The binder covers a mostly nonpolar surface of ribose 5-phosphate isomerase B, where exposed leucines and aromatic rings from several helices and loops lie beside a few charged side chains. It is a 63-residue minibinder that meets this surface with two helices. All structures here are computed, and each outcome is a predicted shift in binding rather than a measurement.

Target sequence: MKVAIGSDHAAFELKEKVKEYLRNKGIEVIDCGTYSIESVDYPDYAKKVAEKVKSKECHFGILMCGTGIGMSIAANKIKGIRAALCLFPDMATYARKHNDANVLVLPGRLMGIELAKWTVDAFLDSSFEGGRHERRVKKIEELEE

Starting binder sequence: HLSPREKVQQMLRAYRESYSKLEEELAEQAGDRKMSAALREMMALVGGGIRELEEKDRILAAQ

Predicted starting complex, target first:
């Protein structure tokens, strides 16, 4: 499993901790930045992570900013991306199971590392259920143009 | 090796930490009406999770 990660400066520290956690679990992580606490524009990092997921270079993406709101908006503008802002593990579970989310968004100012780890685990360990949910995901894809 | 109750208590601490971070952000964003409303909705969601975990803790304490 290969995962792309990205953040703005507000979530830089959370991104570094999530990266270490995933690598310690034996998951290959592509770090798309940012690489410091210097102010950056979050849509640039949404684009970088989304492209890794869209191209299938990475199975999933994880994006982080202060509240997660801007990052989820930006990522969802990119064709083929279903980004889900999740505040705790159950949200991530159902984003995968029902919505076939391929990018997780975490709010770096609003979430401690233990809650983030569990939310990441729930996202990566859950599978799309298909069935009636597949039709609805296809309707989401149709909105892209 | 955490018991089921200890796992719930660990989760409660993490959710309460997130709730505290939300309270701090709400205070910082008090002048932004739209951001304050979004933060209050996030707090309601995390608060619901806390209430569910508190109920699980009470059930496990009775065993």
């Amino acid at each position: 499993m290969k995962v792309a990660i990205g953040s703005d400066h507000a979530a830089f520290e959370l991104k570094e901790k999530v990266k270490e956690y995933l690598r310690n679990k034996g998951i290959e992580v592509i770090d798309c930045g940012t690489y410091s606490i210097e102010s950056v524009d979050y849509p640039d990092y949404a684009k970088k992570v989304a492209e890794k997921v869209k191209s299938k270079e990475c199975h999933f993406g994880i994006l982080m900013c202060g509240t997660g709101i801007g990052m989820s908006i930006a990522a969802n503008k990119i064709k083929g991306i279903r980004a889900a802002l999740c505040l705790f593990p159950d949200m991530a579970t159902y984003a995968r199971k029902h919505n076939d989310a391929n990018v997780l968004v975490l709010p770096g100012r609003l979430m401690g590392i233990e809650l983030a780890k569990w939310t990441v685990d729930a996202f990566l360990d859950s599978s799309f259920e298909g069935g009636r949910h597949e039709r609805r995901v296809k309707k989401i894809e149709e909105l892209e143009e | 090796h955490l018991s089921p109750r200890e796992k719930v208590q660990q989760m409660l601490r993490a959710y309460r930490e997130s709730y505290s971070k939300l309270e701090e952000e709400l205070a910082e964003q008090a002048g932004d009406r739209k951001m304050s409303a979004a933060l209050r909705e996030m707090m309601a969601l995390v608060g619901g999770g806390i209430r569910e975990l508190e109920e699980k803790d009470r059930i496990l304490a009775a065993q």

On the binder's first helix, Q10, M11 and A14 rest against target W118, while Y15 meets target F88, P89 and L115. Binder S18, K21, L22 and E25 follow the target stretch from R109 to M111. On the second helix, binder M42, L45 and V46 gather around target L87, with M42 also reaching I69. Each variant is built from, and compared with, the best design so far, called the current lead.

What happens when the binder's first helix takes E17L and E25D? Predicted binding is reduced, and the starting design remains the current lead. E17 only grazes target G112, whereas E25 forms a salt bridge with target R109 and lies against L110. The variant cannot be placed reliably, so its new contacts are unknown. Aspartate keeps the charge but is one carbon shorter and may fall short of R109, although this pair does not separate the two mutations.

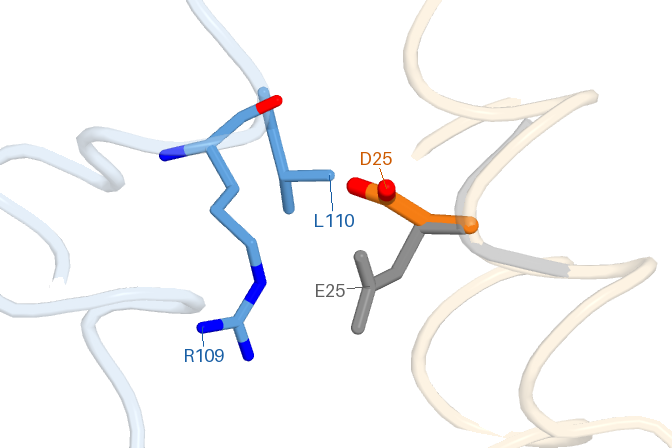
E25D near target R109 and L110, overlaid on the earlier design's pose, with the old side chain gray, the new one orange and target residues blue. Here and below, any dashes link polar atoms that lie close in one sampled model; the text follows the consensus of the predictions, so the two can differ.

How does M11L fare on the same helix? It is inferior by the score and is dropped. Binder M11 lies against target W118, and with leucine the model finds no dependable arrangement for the complex. Both residues are hydrophobic, so shape is the likelier issue: methionine can bend along an indole ring, while the shorter, branched leucine has less freedom to adapt.

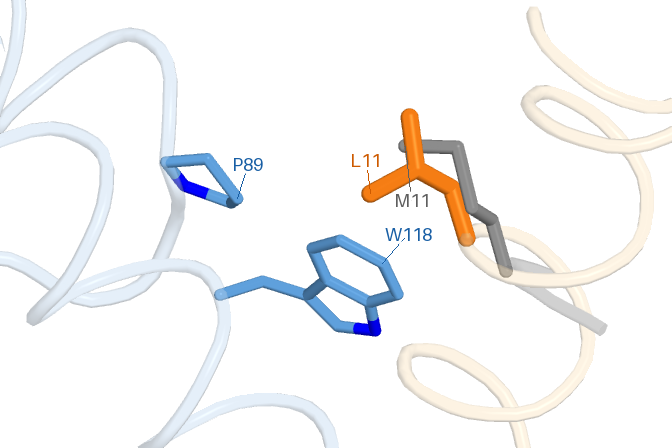
M11L with target P89 and W118.

What does K21R do? Predicted binding is improved, making this variant the current lead. Binder K21 touches target R109, L110 and M111. Arginine gives up the R109 contact, keeps the other two and adds a hydrogen bond to the backbone of M111. Its guanidinium group offers several donors at the end of a long chain, and the added bond plausibly explains the gain.

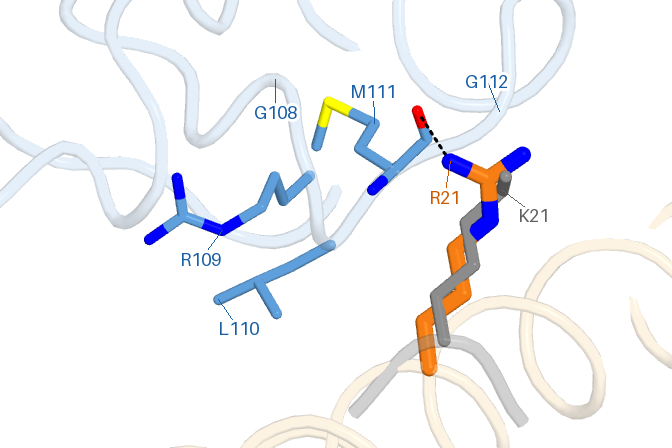
K21R beside the target stretch from G108 to G112.

What comes of pairing M11K with G49A? The pair is superior by the score, and both mutations are carried forward. Binder K11 lies against target W118 as methionine did, presumably using its long, unbranched stem. On the second helix, G49 has no consistent partner, but A49 meets target F88; alanine also suits a helix better than glycine. Binder Y15 loses its contact with target P89. The new F88 contact is an attractive explanation, though neither mutation is tested alone.

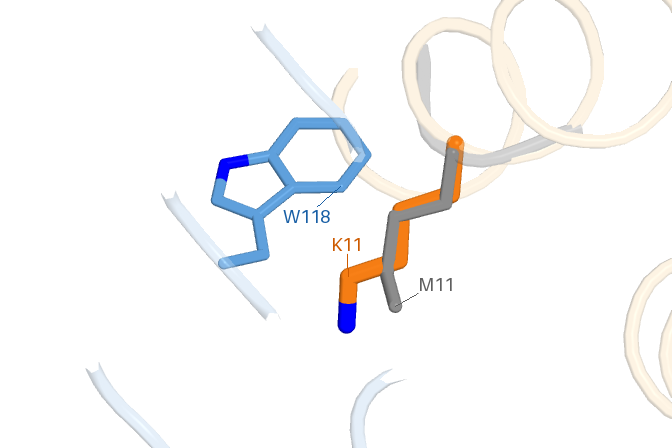
M11K next to target W118.

How do L45D and V46L act together on the second helix? Predicted binding is essentially unchanged, so the current lead stays. Binder L45 rests on target L87, whereas D45 only brushes F88 and M91. L46 keeps the contacts that valine makes with target L87 and F88. Elsewhere, binder Y15, E25 and M42 pick up target P89, T67 and P107, respectively, while R21 packs less against M111. These gains and losses may cancel.

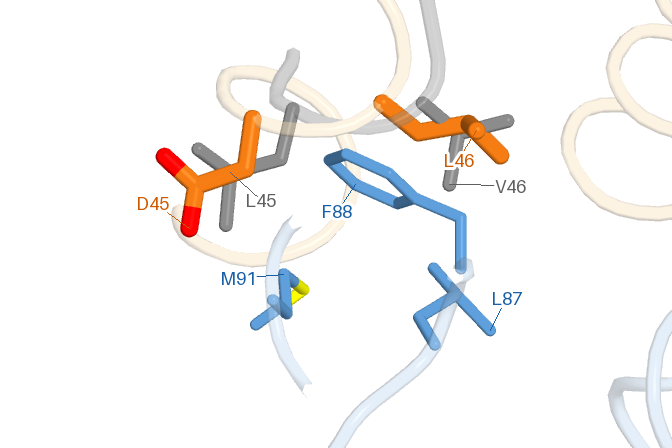
V46L and L45D with target L87, F88 and M91.

What follows from R21V and L45V? Predicted binding is sharply reduced, and neither is kept. In the current lead, binder R21 touches target L110 and M111 and bonds to the M111 backbone, while L45 covers target L87. No trustworthy model of the new complex emerges. Valine shortens both side chains and branches next to the backbone, which helices tend to disfavor, so the cost could come from packing, helix stability or both.

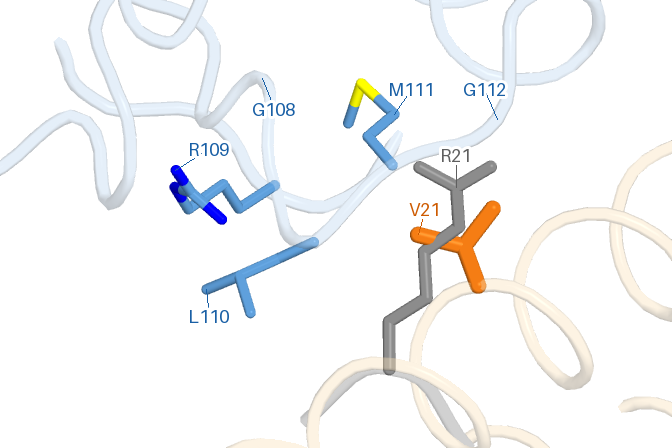
R21V alongside target residues G108 to G112.

What about E17V with E25A? This variant is far inferior by the score and is set aside. Its position on the target is uncertain, leaving only the old contacts to reason from. Binder E17 has little to lose at target G112, but alanine cannot reproduce the salt bridge from binder E25 to target R109. Suspicion falls on position 25, although valine at 17 may contribute.

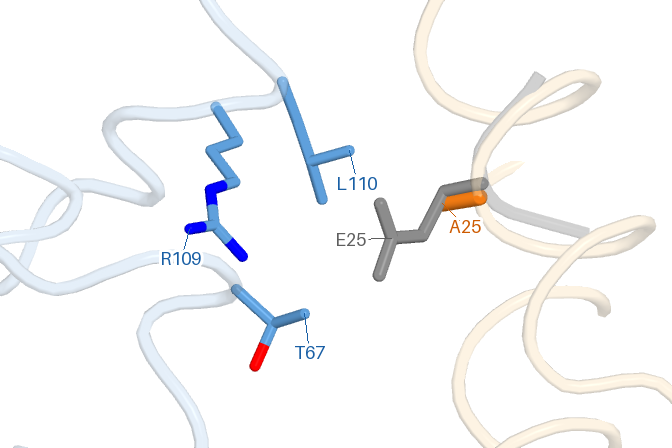
E25A with target T67, R109 and L110.

How does the binder respond to E52K and D57E on its second helix? Predicted binding is improved, and both join the current lead. Binder E52 sits close to target D90, putting two negative charges together. K52 makes no lasting target contact, and neither does either residue at 57. Relief of repulsion is therefore a reasonable inference, with no new salt bridge involved, but D57E may share the credit.

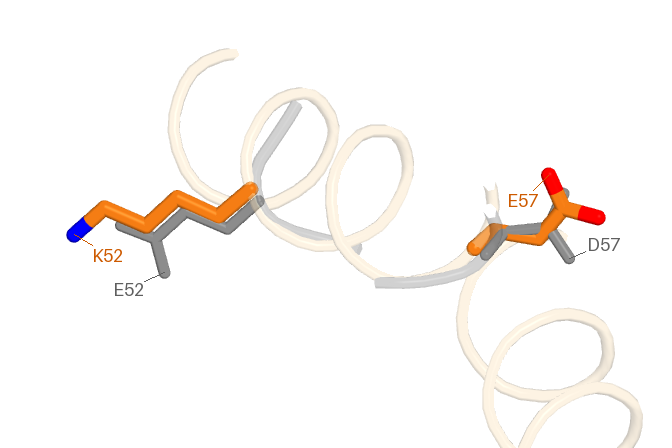
E52K and D57E, with no target residue near enough to be drawn.

What is the effect of Q10A, R40A and E54D? The trio is much inferior by the score, and the current lead stands. Binder Q10 lies against target W118, which the small A10 scarcely reaches. Positions 40 and 54 have no regular target partner before or after. Leaving the tryptophan less covered may be costly, though the other two mutations could act through the binder's own fold.

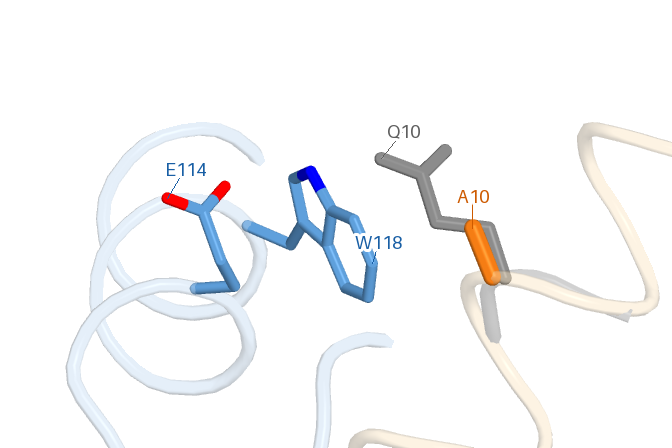
Q10A near target E114 and W118.

And Q10M on its own? Predicted binding stays about level, so glutamine is retained. Binder M10 rests against target W118 just as Q10 does. The two side chains have similar reach but different polarity, suggesting that covering the ring matters more here than having an amide at the tip.

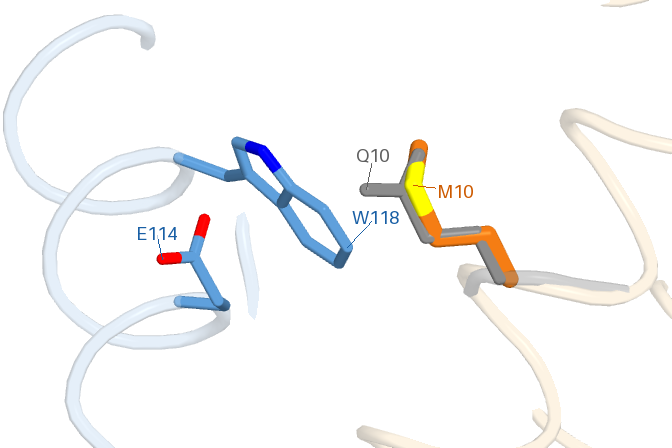
Q10M near target E114 and W118.

What do Y15K and L45Q bring? Predicted binding is greatly reduced, and both are discarded. Binder Y15 fits against target F88 and L115, and binder L45 against target L87; the variant has no reliable placement. Charged or polar groups now stand where a ring and a leucine met nonpolar surface. Since the earlier variant carrying L45D held level, losing the tyrosine is the stronger suspect, though this is not isolated.

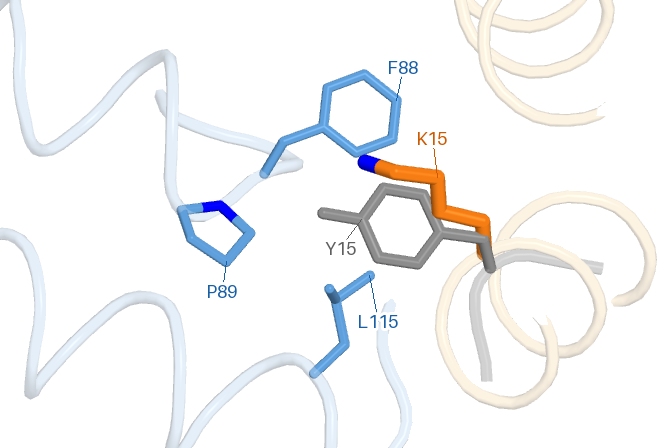
Y15K with target F88, P89 and L115.

How does E17Y fare alongside A38P? The score is about the same, and neither is adopted. Binder Y17 settles against target G112, and P38 on the second helix against target I69, where the old residues make only glancing contact. Meanwhile, binder R21 lets go of target M111 and moves its hydrogen bond to the R109 backbone. Closer contact at these edges brings no net predicted benefit.

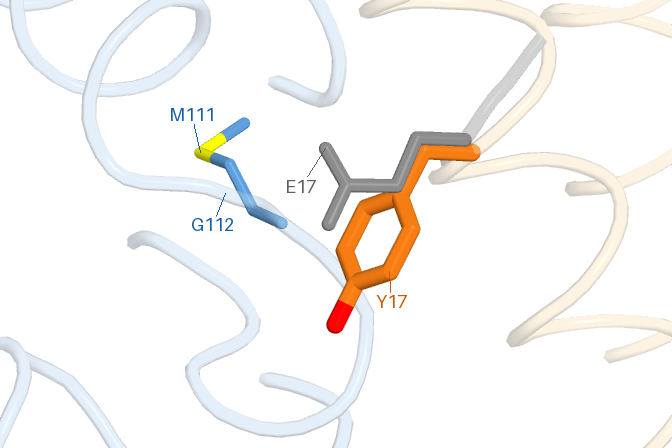
E17Y beside target M111 and G112.

What results from M35N and L45Y? The variant is inferior by the score and goes no further. Binder M35 skims target I69, and N35 loses that touch. Y45, despite its size, only grazes target L87 and F88, whereas leucine sits firmly on L87. Binder M42 gains contact with target I69, but R21 stops packing against M111. A poorly seated ring may contribute, although the loss cannot be assigned to either mutation.

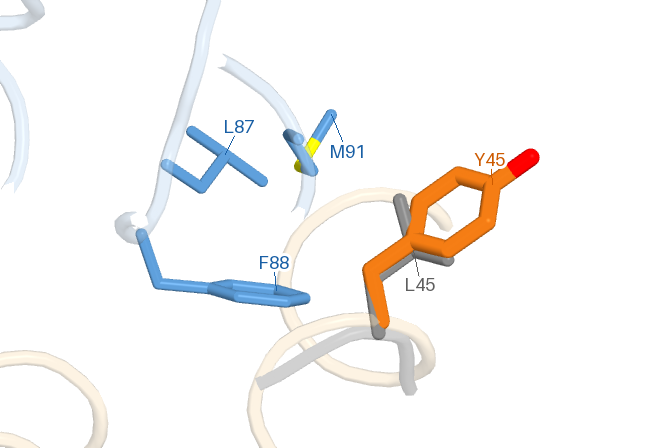
L45Y with target L87, F88 and M91.

What happens with K11Q, R21S and A38N together? Predicted binding is improved, and all three enter the current lead. Binder Q11 preserves the contact with target W118. S21 still touches target L110 but lacks arginine's packing and hydrogen bond at M111. N38 rests against target I69, which alanine hardly reaches. That added contact may help, but the contacts do not fully explain the gain. They do show that the M111 bond is dispensable in this combination.

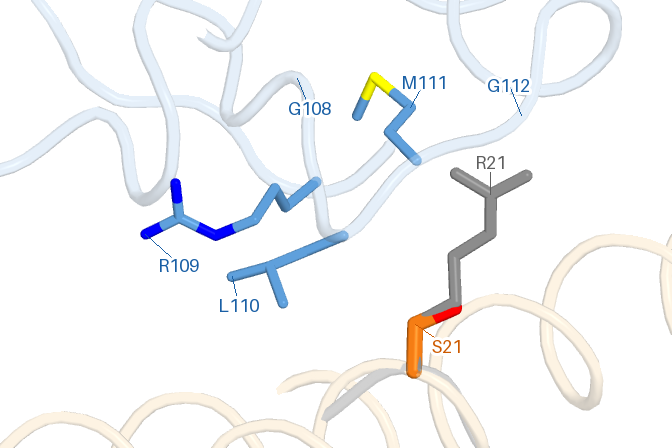
R21S beside target residues G108 to G112.

What does N38D change? Predicted binding is practically unchanged, and asparagine stays. Binder D38 meets target I69 as N38 does. The two residues are close in size and shape, so this contact appears to tolerate either an amide or a negative charge.

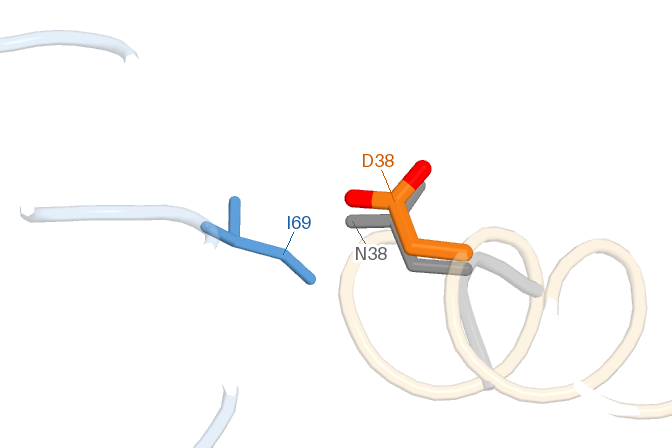
N38D next to target I69.

How do Q10I, S21F and V46F perform as a group? They are far inferior by the score, and none is retained. In the current lead, binder Q10 meets target W118, S21 meets L110, and V46 meets L87 and F88. The model cannot settle on a pose for the variant. Two large rings may crowd the interface, and isoleucine may follow the tryptophan less easily than glutamine or methionine, but their separate effects are unknown.

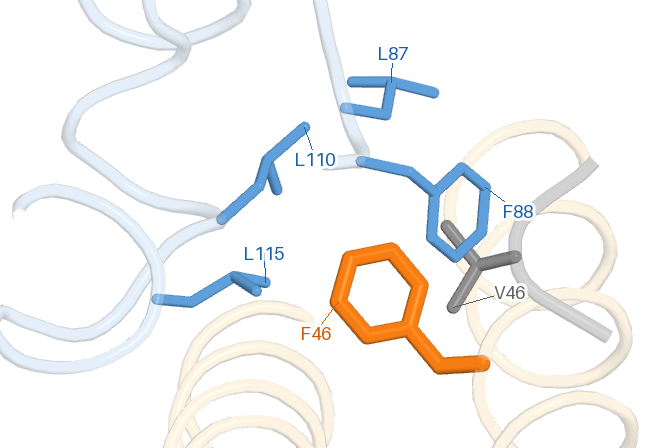
V46F among target L87, F88, L110 and L115.

What does E25D do by itself? Predicted binding is steeply reduced, so glutamate remains. Binder E25 pairs with target R109 and lies against L110, while the aspartate variant yields no convincing complex. This isolates a mutation earlier seen only in a pair: negative charge alone is insufficient. Glutamate's extra carbon probably supplies reach and packing, and it also suits a helix better.

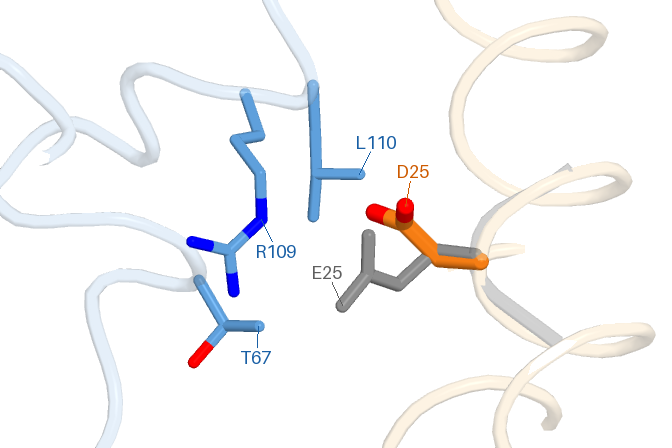
E25D overlaid on the earlier design's pose, with target T67, R109 and L110.

What is the outcome of S18M with K56A? By the score it is markedly inferior, and the current lead is kept. Binder S18 forms a hydrogen bond with the backbone of target L110, while K56 has no stable target contact. The variant's placement is unresolved. Methionine removes the hydroxyl and adds bulk close to the target backbone, making S18M the likelier cause.

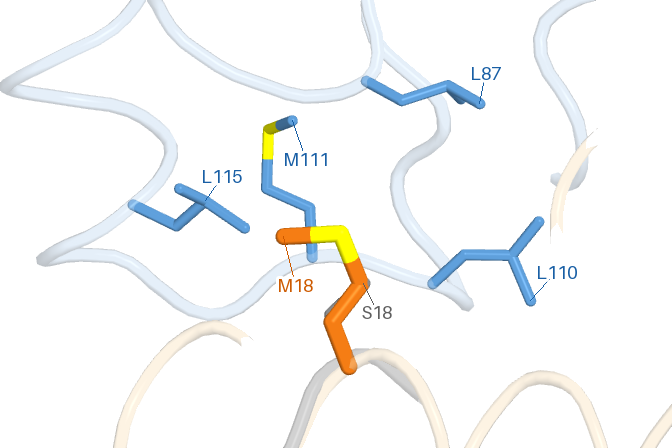
S18M overlaid on the earlier design's pose, with target L87, L110, M111 and L115.

How do A14V, L39Q and A49L turn out? Predicted binding is heavily reduced, and all three are left behind. Binder A14 sits against target W118 and A49 against F88, while L39 lightly touches T67 and L110. No credible pose is found for the variant. Larger side chains at the two alanine sites may push the helices away from the rings, and glutamine at 39 could disturb the binder's own packing.

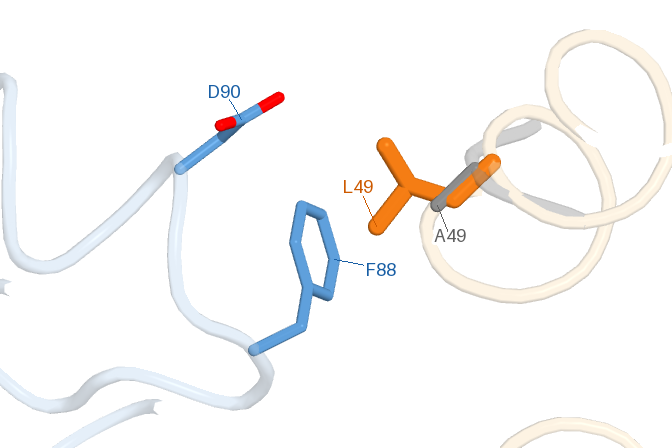
A49L overlaid on the earlier design's pose, with target F88 and D90.

The best design overall is the lead established by K11Q, R21S and A38N. Relative to the start, it carries M11Q, K21S, A38N, G49A, E52K and D57E. It is far superior to the starting design by the score, and its interface is modelled with confidence.

Final binder sequence: HLSPREKVQQQLRAYRESYSSLEEELAEQAGDRKMSANLREMMALVGGAIRKLEEKERILAAQ

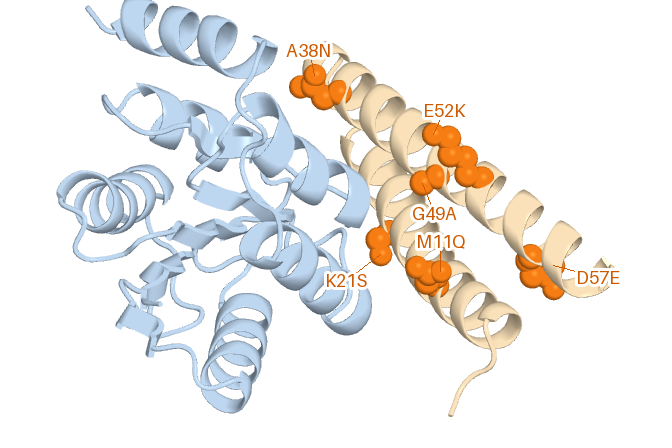
The whole final complex, with the target pale blue, the binder pale orange and side chains that differ from the start as orange spheres.

The predictions favor a binder that covers this target's nonpolar side chains closely and keeps two polar anchors. Those anchors are glutamate at binder position 25, paired with target R109, and serine at 18, bonded to the L110 backbone. Target W118 is best met by flexible side chains of sufficient reach at binder positions 10 and 11, such as glutamine, with a small alanine at 14. Binder Y15 supplies a ring against target F88 and L115, and L22 covers L110.

On the binder's second helix, the favored arrangement has M42, L45 and V46 around target L87, alanine at 49 against F88, and asparagine or aspartate at 38 against I69. Binder position 21 accommodates arginine or serine, depending on its companions. The predictions argue most directly against aspartate at 25 and leucine at 11. Evidence from combined mutations also discourages added bulk at 14, 18 and 49, a large ring at 21 or 46, loss of the ring at 15, and a negative charge at 52 near target D90.